Interviewer: The target is Nicolin 1, a subunit of the tubulin polyglutamylase complex: MALEPVPCAIKNPVVLQVGDMKTEIGRPGVLVIDVSFPHSQTTDLQAVAFKNYYTAFLTLRVQRQSSADDGSESPSKWVTCLRNFCLMPNPHAEEGSQNYFSISRHQMLCDVDQVAAMRFILRQPSPVWLHFTIEELQLFSLCQKSPQKGFPAWLSHPSPQDQPTSLHDVSIITEIGFF

The starting binder is a nanobody: QVQLVESGGGLVQAGGSLRLSCAASGRILDIYAIGWFRQAPGKEREIVGAIRYFFRTTYYADSVRGRVTISRDYAQNTVYLQMNSLKPEDTAVYYCAAMVDQYRNDPVDEENYDYWGQGTQVTVSS

The two are predicted to dock like this:
């Protein structure tokens, strides 16, 4: 099973405060990060990877694109596909606070094919940290077949040029301009 | 249940280059890091370098810094070790290993690696 990065747009985090005025100081709370895909595309999600920054628990919700035409009057609902996934076993201690995590499809609570949008709900119940988030977020799907794979000899050189300039987004141009 | 197979070893003259491959199969979504290790005759096994599987963050031992590059091909589930300016002291059996425990997240620590390949011999002649 071969994977490839999925191009996505990561929205600015939204801080949710409980009961009081919002503050710029990170305290126990909830942070929401929405992710969308360019050109209204969907993805068949295989893995989610990120670097933690003092988030204790992650809940992930998805909106899937419906293939049924008769359901067009109802907007897609957010479905929870990961609930309170533990990133820091003790929210008051450093363990897990800056670790790299990946979460694979088989850990998800629902189908994650044809995903049109994603919502990352970050929770930190400990007051000891000034702020929390996640960084370096990447999404992975199955690698699509490409007749041009392995064609140029220079692509076998060891320096990785797999920039997240999504080969997915440029496929139309390469198919038009190349034989 | 991760299986790792090294390839690309062989005999090379000093100053030459060699690229080793580590092909991963099985539950590859569980891999957090791939490390390259080597063991010369009569010596302890030592880290050469490592790469985080879903990220391109790499780590290199001081003894090889500037002479090796670790990269990953997402399409083939393969991690490469490119070695340049090889010296006779680089002669060793080279192993790749996989770390699958997301809470033990230090890629330079050999004890964090759960699955190991059988190794490939690299011999650098003078």
């Amino acid at each position: 099973m071969a994977l490839e990065p999925v191009p996505c747009a990561i929205k600015n985090p939204v801080v949710l405060q409980v009961g009081d005025m919002k503050t710029e100081i990170g305290r126990p709370g909830v942070l929401v990060i929405d992710v969308s895909f360019p050109h209204s595309q969907t993805t068949d999600l295989q893995a989610v990877a990120f670097k933690n920054y003092y988030t204790a628990f992650l809940t992930l919700r998805v909106q899937r694109q419906s293939s049924a035409d008769d359901g067009s009057e109802s907007p897609s609902k957010w479905v929870t596909c990961l609930r309170n996934f533990c990133l820091m076993p003790n929210p008051h201690a450093e363990e897990g606070s800056q670790n790299y995590f990946s979460i694979s499809r088989h850990q998800m609570l629902c189908d994650v094919d044809q995903v049109a949008a994603m919502r990352f709900i970050l929770r930190q119940p400990s007051p000891v940290w000034l702020h929390f988030t996640i960084e370096e977020l990447q999404l992975f799907s199955l690698c699509q077949k490409s007749p041009q794979k392995g064609f140029p000899a220079w692509l076998s050189h060891p320096s990785p040029q797999d920039q997240p300039t999504s080969l997915h987004d440029v496929s139309i141009i390469t198919e038009i301009g190349f034989f | 249940q991760v299986q790792l197979v090294e390839s690309g070893g062989g005999l090379v003259q000093a100053g030459g280059s060699l690229r080793l491959s580590c092909a991963a199969s099985g539950r590859i979504l569980d891999i957090y890091a791939i490390g390259w290790f080597r063991q010369a005759p009569g010596k302890e096994r030592e880290i050469v370098g490592a790469i985080r599987y879903f990220f391109r963050t790499t780590y290199y031992a001081d003894s090889v810094r500037g002479r090796v590059t670790i990269s990953r091909d997402y399409a083939q589930n393969t991690v490469y070790l490119q070695m340049n300016s090889l010296k006779p002291e680089d002669t060793a059996v080279y192993y790749c290993a996989a770390m699958v425990d997301q809470y033990r997240n230090d890629p330079v620590d050999e004890e964090n690696y759960d699955y190991w390949g059988q190794g490939t011999q690299v011999t650098v002649s003078s």

How does it sit?

Designer: All structures and outcomes here are computed predictions, unverified by measurement. Numbering runs sequentially along each chain, without an antibody scheme.

In CDR2, Phe54 rests on the target's Leu3, Ala47, Ala49, Ser102 and Phe140, and Phe55 on its Ala49, Phe50 and Tyr100, all strand residues. CDR1's Leu29 and the framework's Tyr74 and Asn77 meet the target's N-terminal stretch, while CDR3 reaches target Cys86, Asn99 and Phe101.

Interviewer: Is E110P, in CDR3, likely to reinforce the interaction?

Designer: No, it likely undermines it. Binder Glu110 has no stable target contact, yet the variant cannot be placed reliably. Proline may restrict the loop's shape, but the contacts offer no explanation.

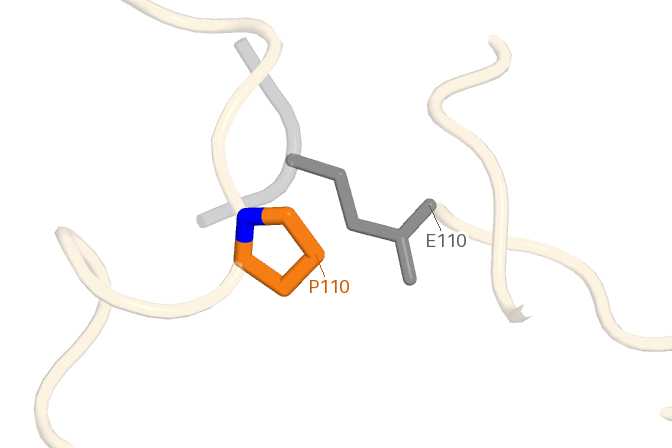
E110P, with no target residue close enough to draw; close-ups show old side chains gray, new ones orange and target residues blue. Only one of the repeated predictions is pictured each time, with dashes for its possible hydrogen bonds; the text goes by what most predictions agree on, which may be fewer bonds.

Interviewer: What would you expect from F54W with F55P in CDR2?

Designer: Expect weaker binding. Both binder phenylalanines lie against the target's strands, and without them the pose becomes uncertain. Tryptophan adds bulk and proline constrains the backbone; either could be responsible.

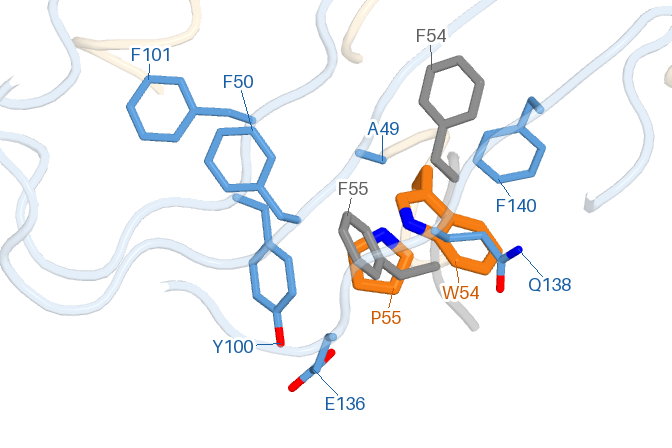
F54W and F55P near target Ala49, Phe50, Tyr100 and Phe140.

Interviewer: Does R27A with F55V enhance affinity?

Designer: No, predicted affinity is diminished. CDR1's Arg27 hydrogen-bonds to target His106, which an alanine side chain cannot do, and valine offers less surface than binder Phe55. No dependable pose emerges, and the two effects can't be separated.

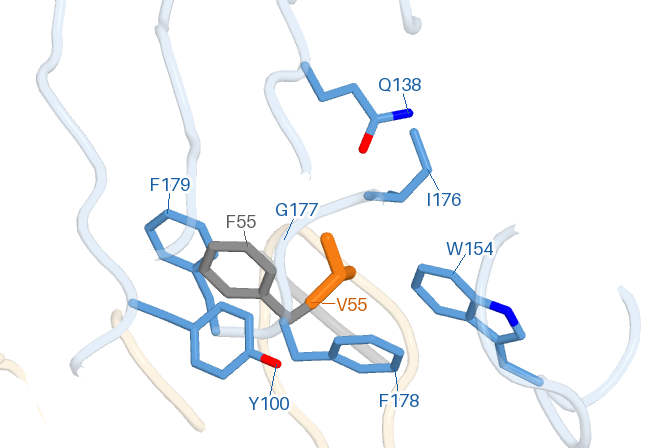
F55V with target Tyr100, Gln138, Trp154 and Phe178.

Interviewer: What do R56Y in CDR2 and P107L in CDR3 do to affinity?

Designer: They raise it greatly in the prediction, giving the best design so far. Neither original residue holds a steady contact, nor does Leu107, and Tyr56 only grazes target Gln138. The benefit may be indirect: binder Phe55 gains target Phe101 and binder Thr57 hydrogen-bonds to target Tyr100, although CDR3 gives up a bond to target Asn99 and packing against Pro89. Both substitutions carry forward.

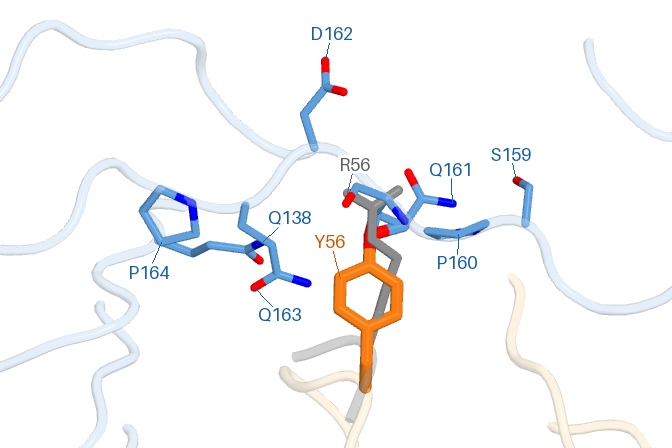
R56Y near target Gln138 and Ser159 through Pro164.

Interviewer: Is adding D114N an improvement or a regression?

Designer: Neither; it is predicted to perform on par, so Asp114 stays. This CDR3 position makes no lasting contact either way. Those lost CDR3 contacts return, while binder Phe55 and Asn105 lose packing on target Phe101 and Asn99 respectively, perhaps an even trade.

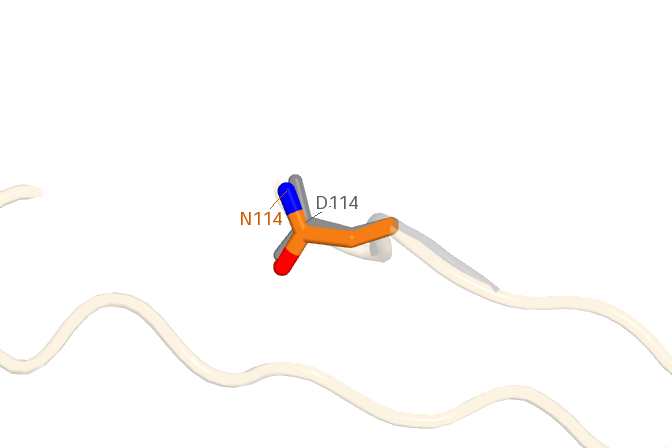
D114N, with the old binder laid onto the new pose and no target residue close enough to draw.

Interviewer: Suppose I introduce F55L. What happens to binding?

Designer: Predicted binding decreases sharply. Binder Phe55 spans target Ala49, Phe50, Tyr100 and Phe101, whereas the leucine variant finds no convincing pose. This aromatic patch seems to need more than hydrophobicity alone.

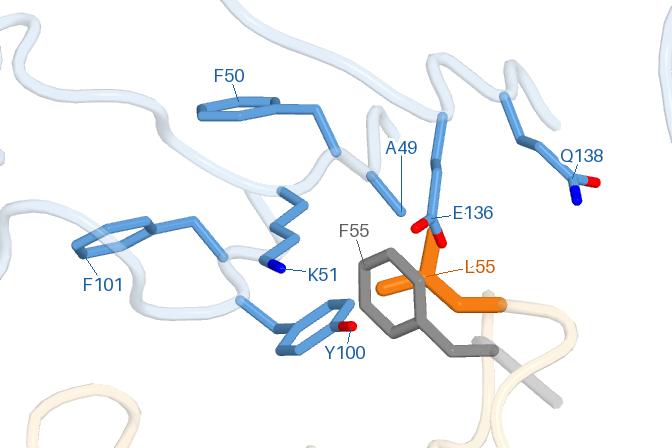
F55L with target Ala49, Phe50, Tyr100 and Phe101.

Interviewer: Is I31E, in CDR1, likely to reinforce the interaction?

Designer: No, it likely undermines it severely. Binder Ile31 only brushes target Ser102, yet glutamate leaves the placement uncertain. A charge may be costly there, though such light contact doesn't explain so large a loss.

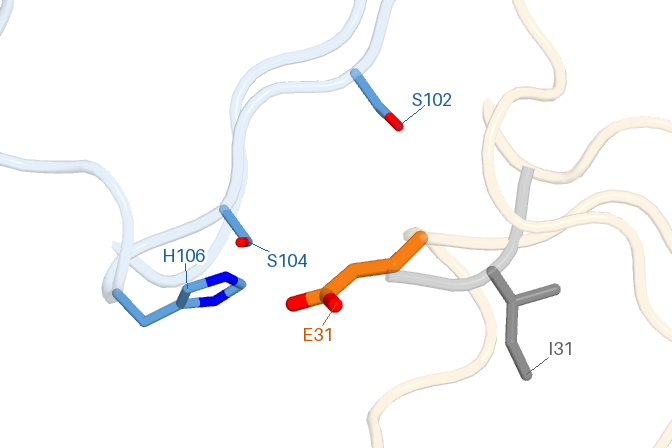
I31E laid onto the earlier pose, near target Ser102, Ser104 and His106.

Interviewer: What would you expect from R27K?

Designer: Expect roughly unchanged binding. Lysine loses the arginine's hydrogen bond and packing with target His106, suggesting that those contacts contribute little. The binder keeps Arg27.

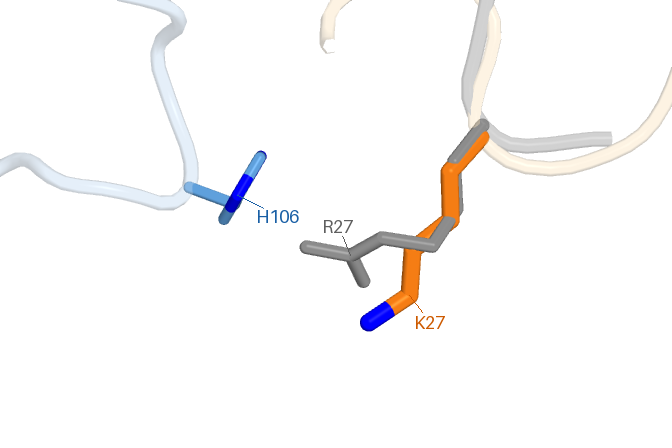
R27K beside target His106.

Interviewer: Does R52E with Q102K enhance affinity over the best design so far?

Designer: No, computed affinity is greatly diminished. CDR2's Arg52 leans on target Tyr100, while CDR3's Gln102 touches target Phe101 and hydrogen-bonds to the Ser102 backbone. The variant has no trustworthy pose, and either charge change might be the cause.

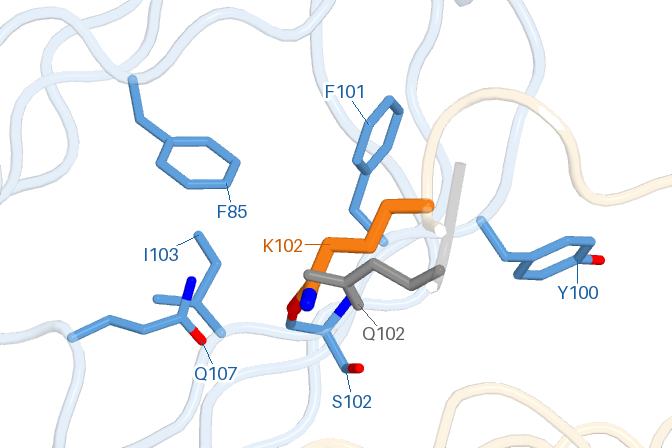
Q102K with target Phe85, Phe101, Ser102 and Gln107.

Interviewer: What does Y56R do to affinity?

Designer: It raises predicted affinity, and this becomes the best design so far. The restored arginine makes no steady contact where tyrosine skimmed target Gln138, so contacts don't explain the gain. Only P107L now differs from the start, which credits it with the earlier improvement, possibly through a change in CDR3's shape or flexibility.

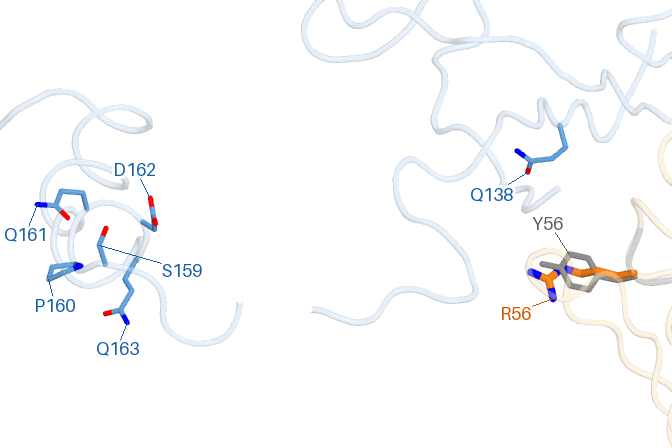
Y56R near target Gln138 and Ser159 through Gln163.

Interviewer: Is L29I, in CDR1, an improvement or a regression?

Designer: A large predicted regression. Binder Leu29 fits against target Met1, Leu3, Gln46 and Ser104; isoleucine keeps only Leu3 and Ser104. The side chains are the same size, so branching nearer the backbone probably spoils the fit.

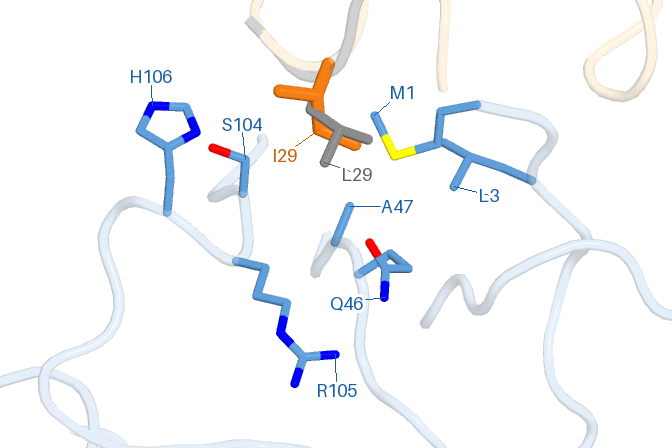
L29I with target Met1, Leu3, Gln46 and Ser104.

Interviewer: If I introduce F55M, what happens to binding?

Designer: Modelled binding decreases steeply. Methionine retains target Ala49, Phe50 and Tyr100 but misses Phe101, and binder Asn105 loses a hydrogen bond to target Asn99. A flexible chain apparently cannot replace the flat ring.

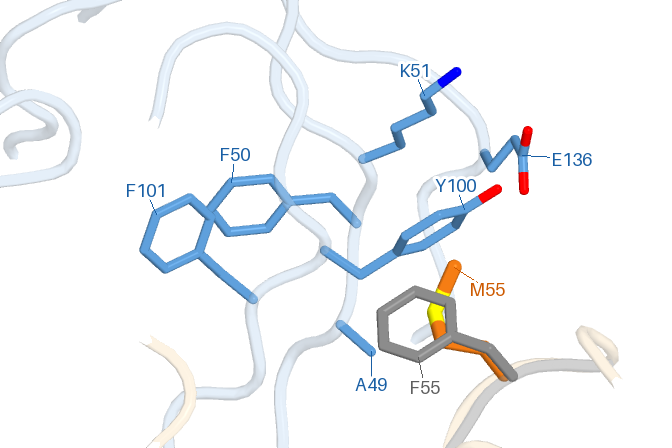
F55M with target Ala49, Phe50, Tyr100 and Phe101.

Interviewer: Is Y32Q, in CDR1, likely to reinforce the interaction?

Designer: Yes, it likely does. Binder Tyr32 lies against target Tyr100 and bonds to its backbone; glutamine hydrogen-bonds to target Ser102 instead. Binder Thr57 now packs against target Tyr100, and binder Gln102 trades target Phe101 for Phe85 and a hydrogen bond to Gln107. The slimmer side chain may let the loops settle better. Gln32 joins the best design so far.

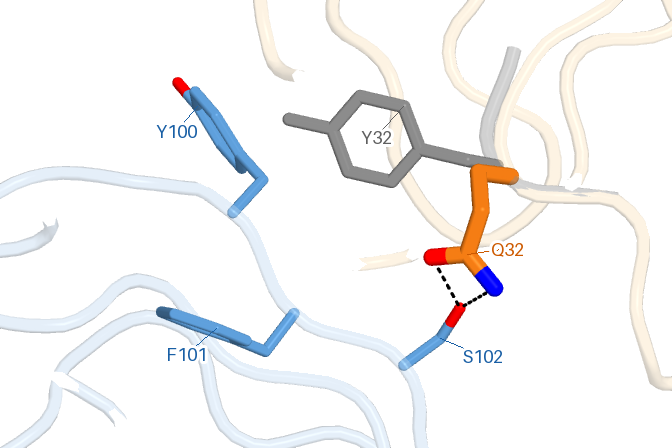
Y32Q beside target Tyr100, Phe101 and Ser102.

Interviewer: What would you expect from F54T?

Designer: Expect much weaker binding. Binder Phe54 covers target Leu3, Ala47, Ser102 and Phe140, and with threonine the complex has no reliable arrangement. A small polar residue probably cannot fill that mostly hydrophobic site.

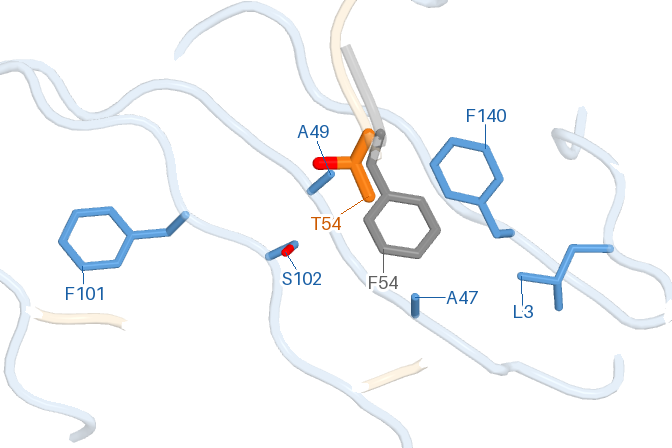
F54T laid onto the earlier pose, with target Leu3, Ala47, Ser102 and Phe140.

Interviewer: Does Y103L, in CDR3, enhance affinity?

Designer: No, predicted affinity is diminished. Binder Tyr103 contacts target Phe85 and Phe101 and hydrogen-bonds to the Cys86 backbone. Leucine keeps Phe101 and makes a backbone hydrogen bond to target Asn99, which seemingly doesn't compensate for losing tyrosine's reach.

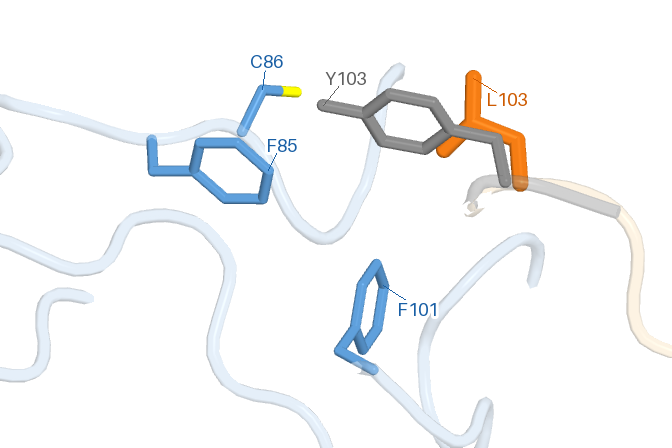
Y103L with target Phe85, Cys86 and Phe101.

Interviewer: What does L29N do to affinity?

Designer: It lowers computed affinity greatly. Asparagine hydrogen-bonds to target Gln46, side chain and backbone, but packs only against Leu3. Despite some new packing elsewhere, binder Gln32 and Tyr74 lose their bonds to target Ser102 and Leu3, and binder Phe55 leaves target Phe101. Polar bonds appear a poor exchange for leucine's nonpolar fit.

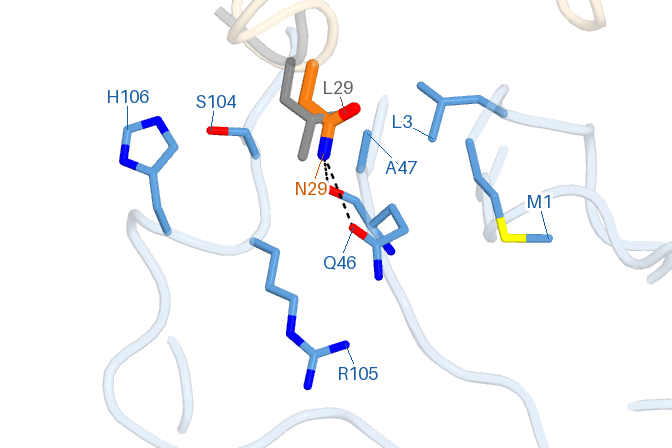
L29N with target Met1, Leu3, Gln46 and Ser104.

Interviewer: Is T57S, in CDR2, an improvement or a regression?

Designer: Neither; predicted binding is on par, and the binder keeps Thr57. Serine still rests against target Tyr100 but lacks the hydrogen bond, suggesting that bond is dispensable.

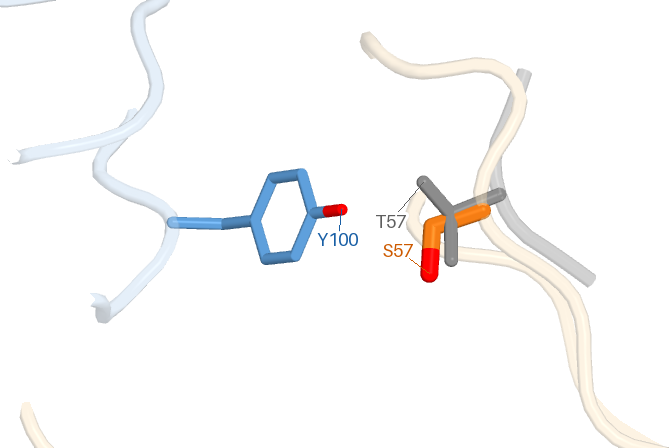
T57S beside target Tyr100.

Interviewer: Which design comes out best overall?

Designer: The one carrying Y32Q and P107L, with a confidently modelled interface and far better predicted binding than the start: QVQLVESGGGLVQAGGSLRLSCAASGRILDIQAIGWFRQAPGKEREIVGAIRYFFRTTYYADSVRGRVTISRDYAQNTVYLQMNSLKPEDTAVYYCAAMVDQYRNDLVDEENYDYWGQGTQVTVSS

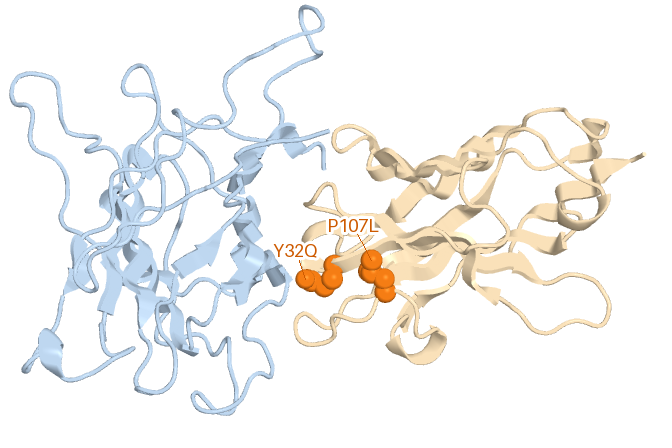
The final complex, target pale blue and binder pale orange, with the Y32Q and P107L side chains as orange spheres.

Interviewer: What does this target want from a binder?

Designer: The predictions favor closely fitted hydrophobic side chains against its strands. On the binder, that means leucine at 29 by target Leu3 and Gln46, phenylalanine at 54 by target Leu3 and Phe140, and phenylalanine at 55 reaching target Tyr100 and Phe101. They also favor tyrosine at 103 by target Phe85 and Cys86, glutamine at 32 bonding to target Ser102, and leucine over proline at 107, despite its lack of steady contact.

Binder positions 27 and 57 appear to tolerate conservative substitutions, even at the cost of a hydrogen bond. The predictions argue against removing the binder's rings at 54, 55 or 103, changing the branching or polarity at 29, placing glutamate at 31 or proline at 110, and combining R52E with Q102K.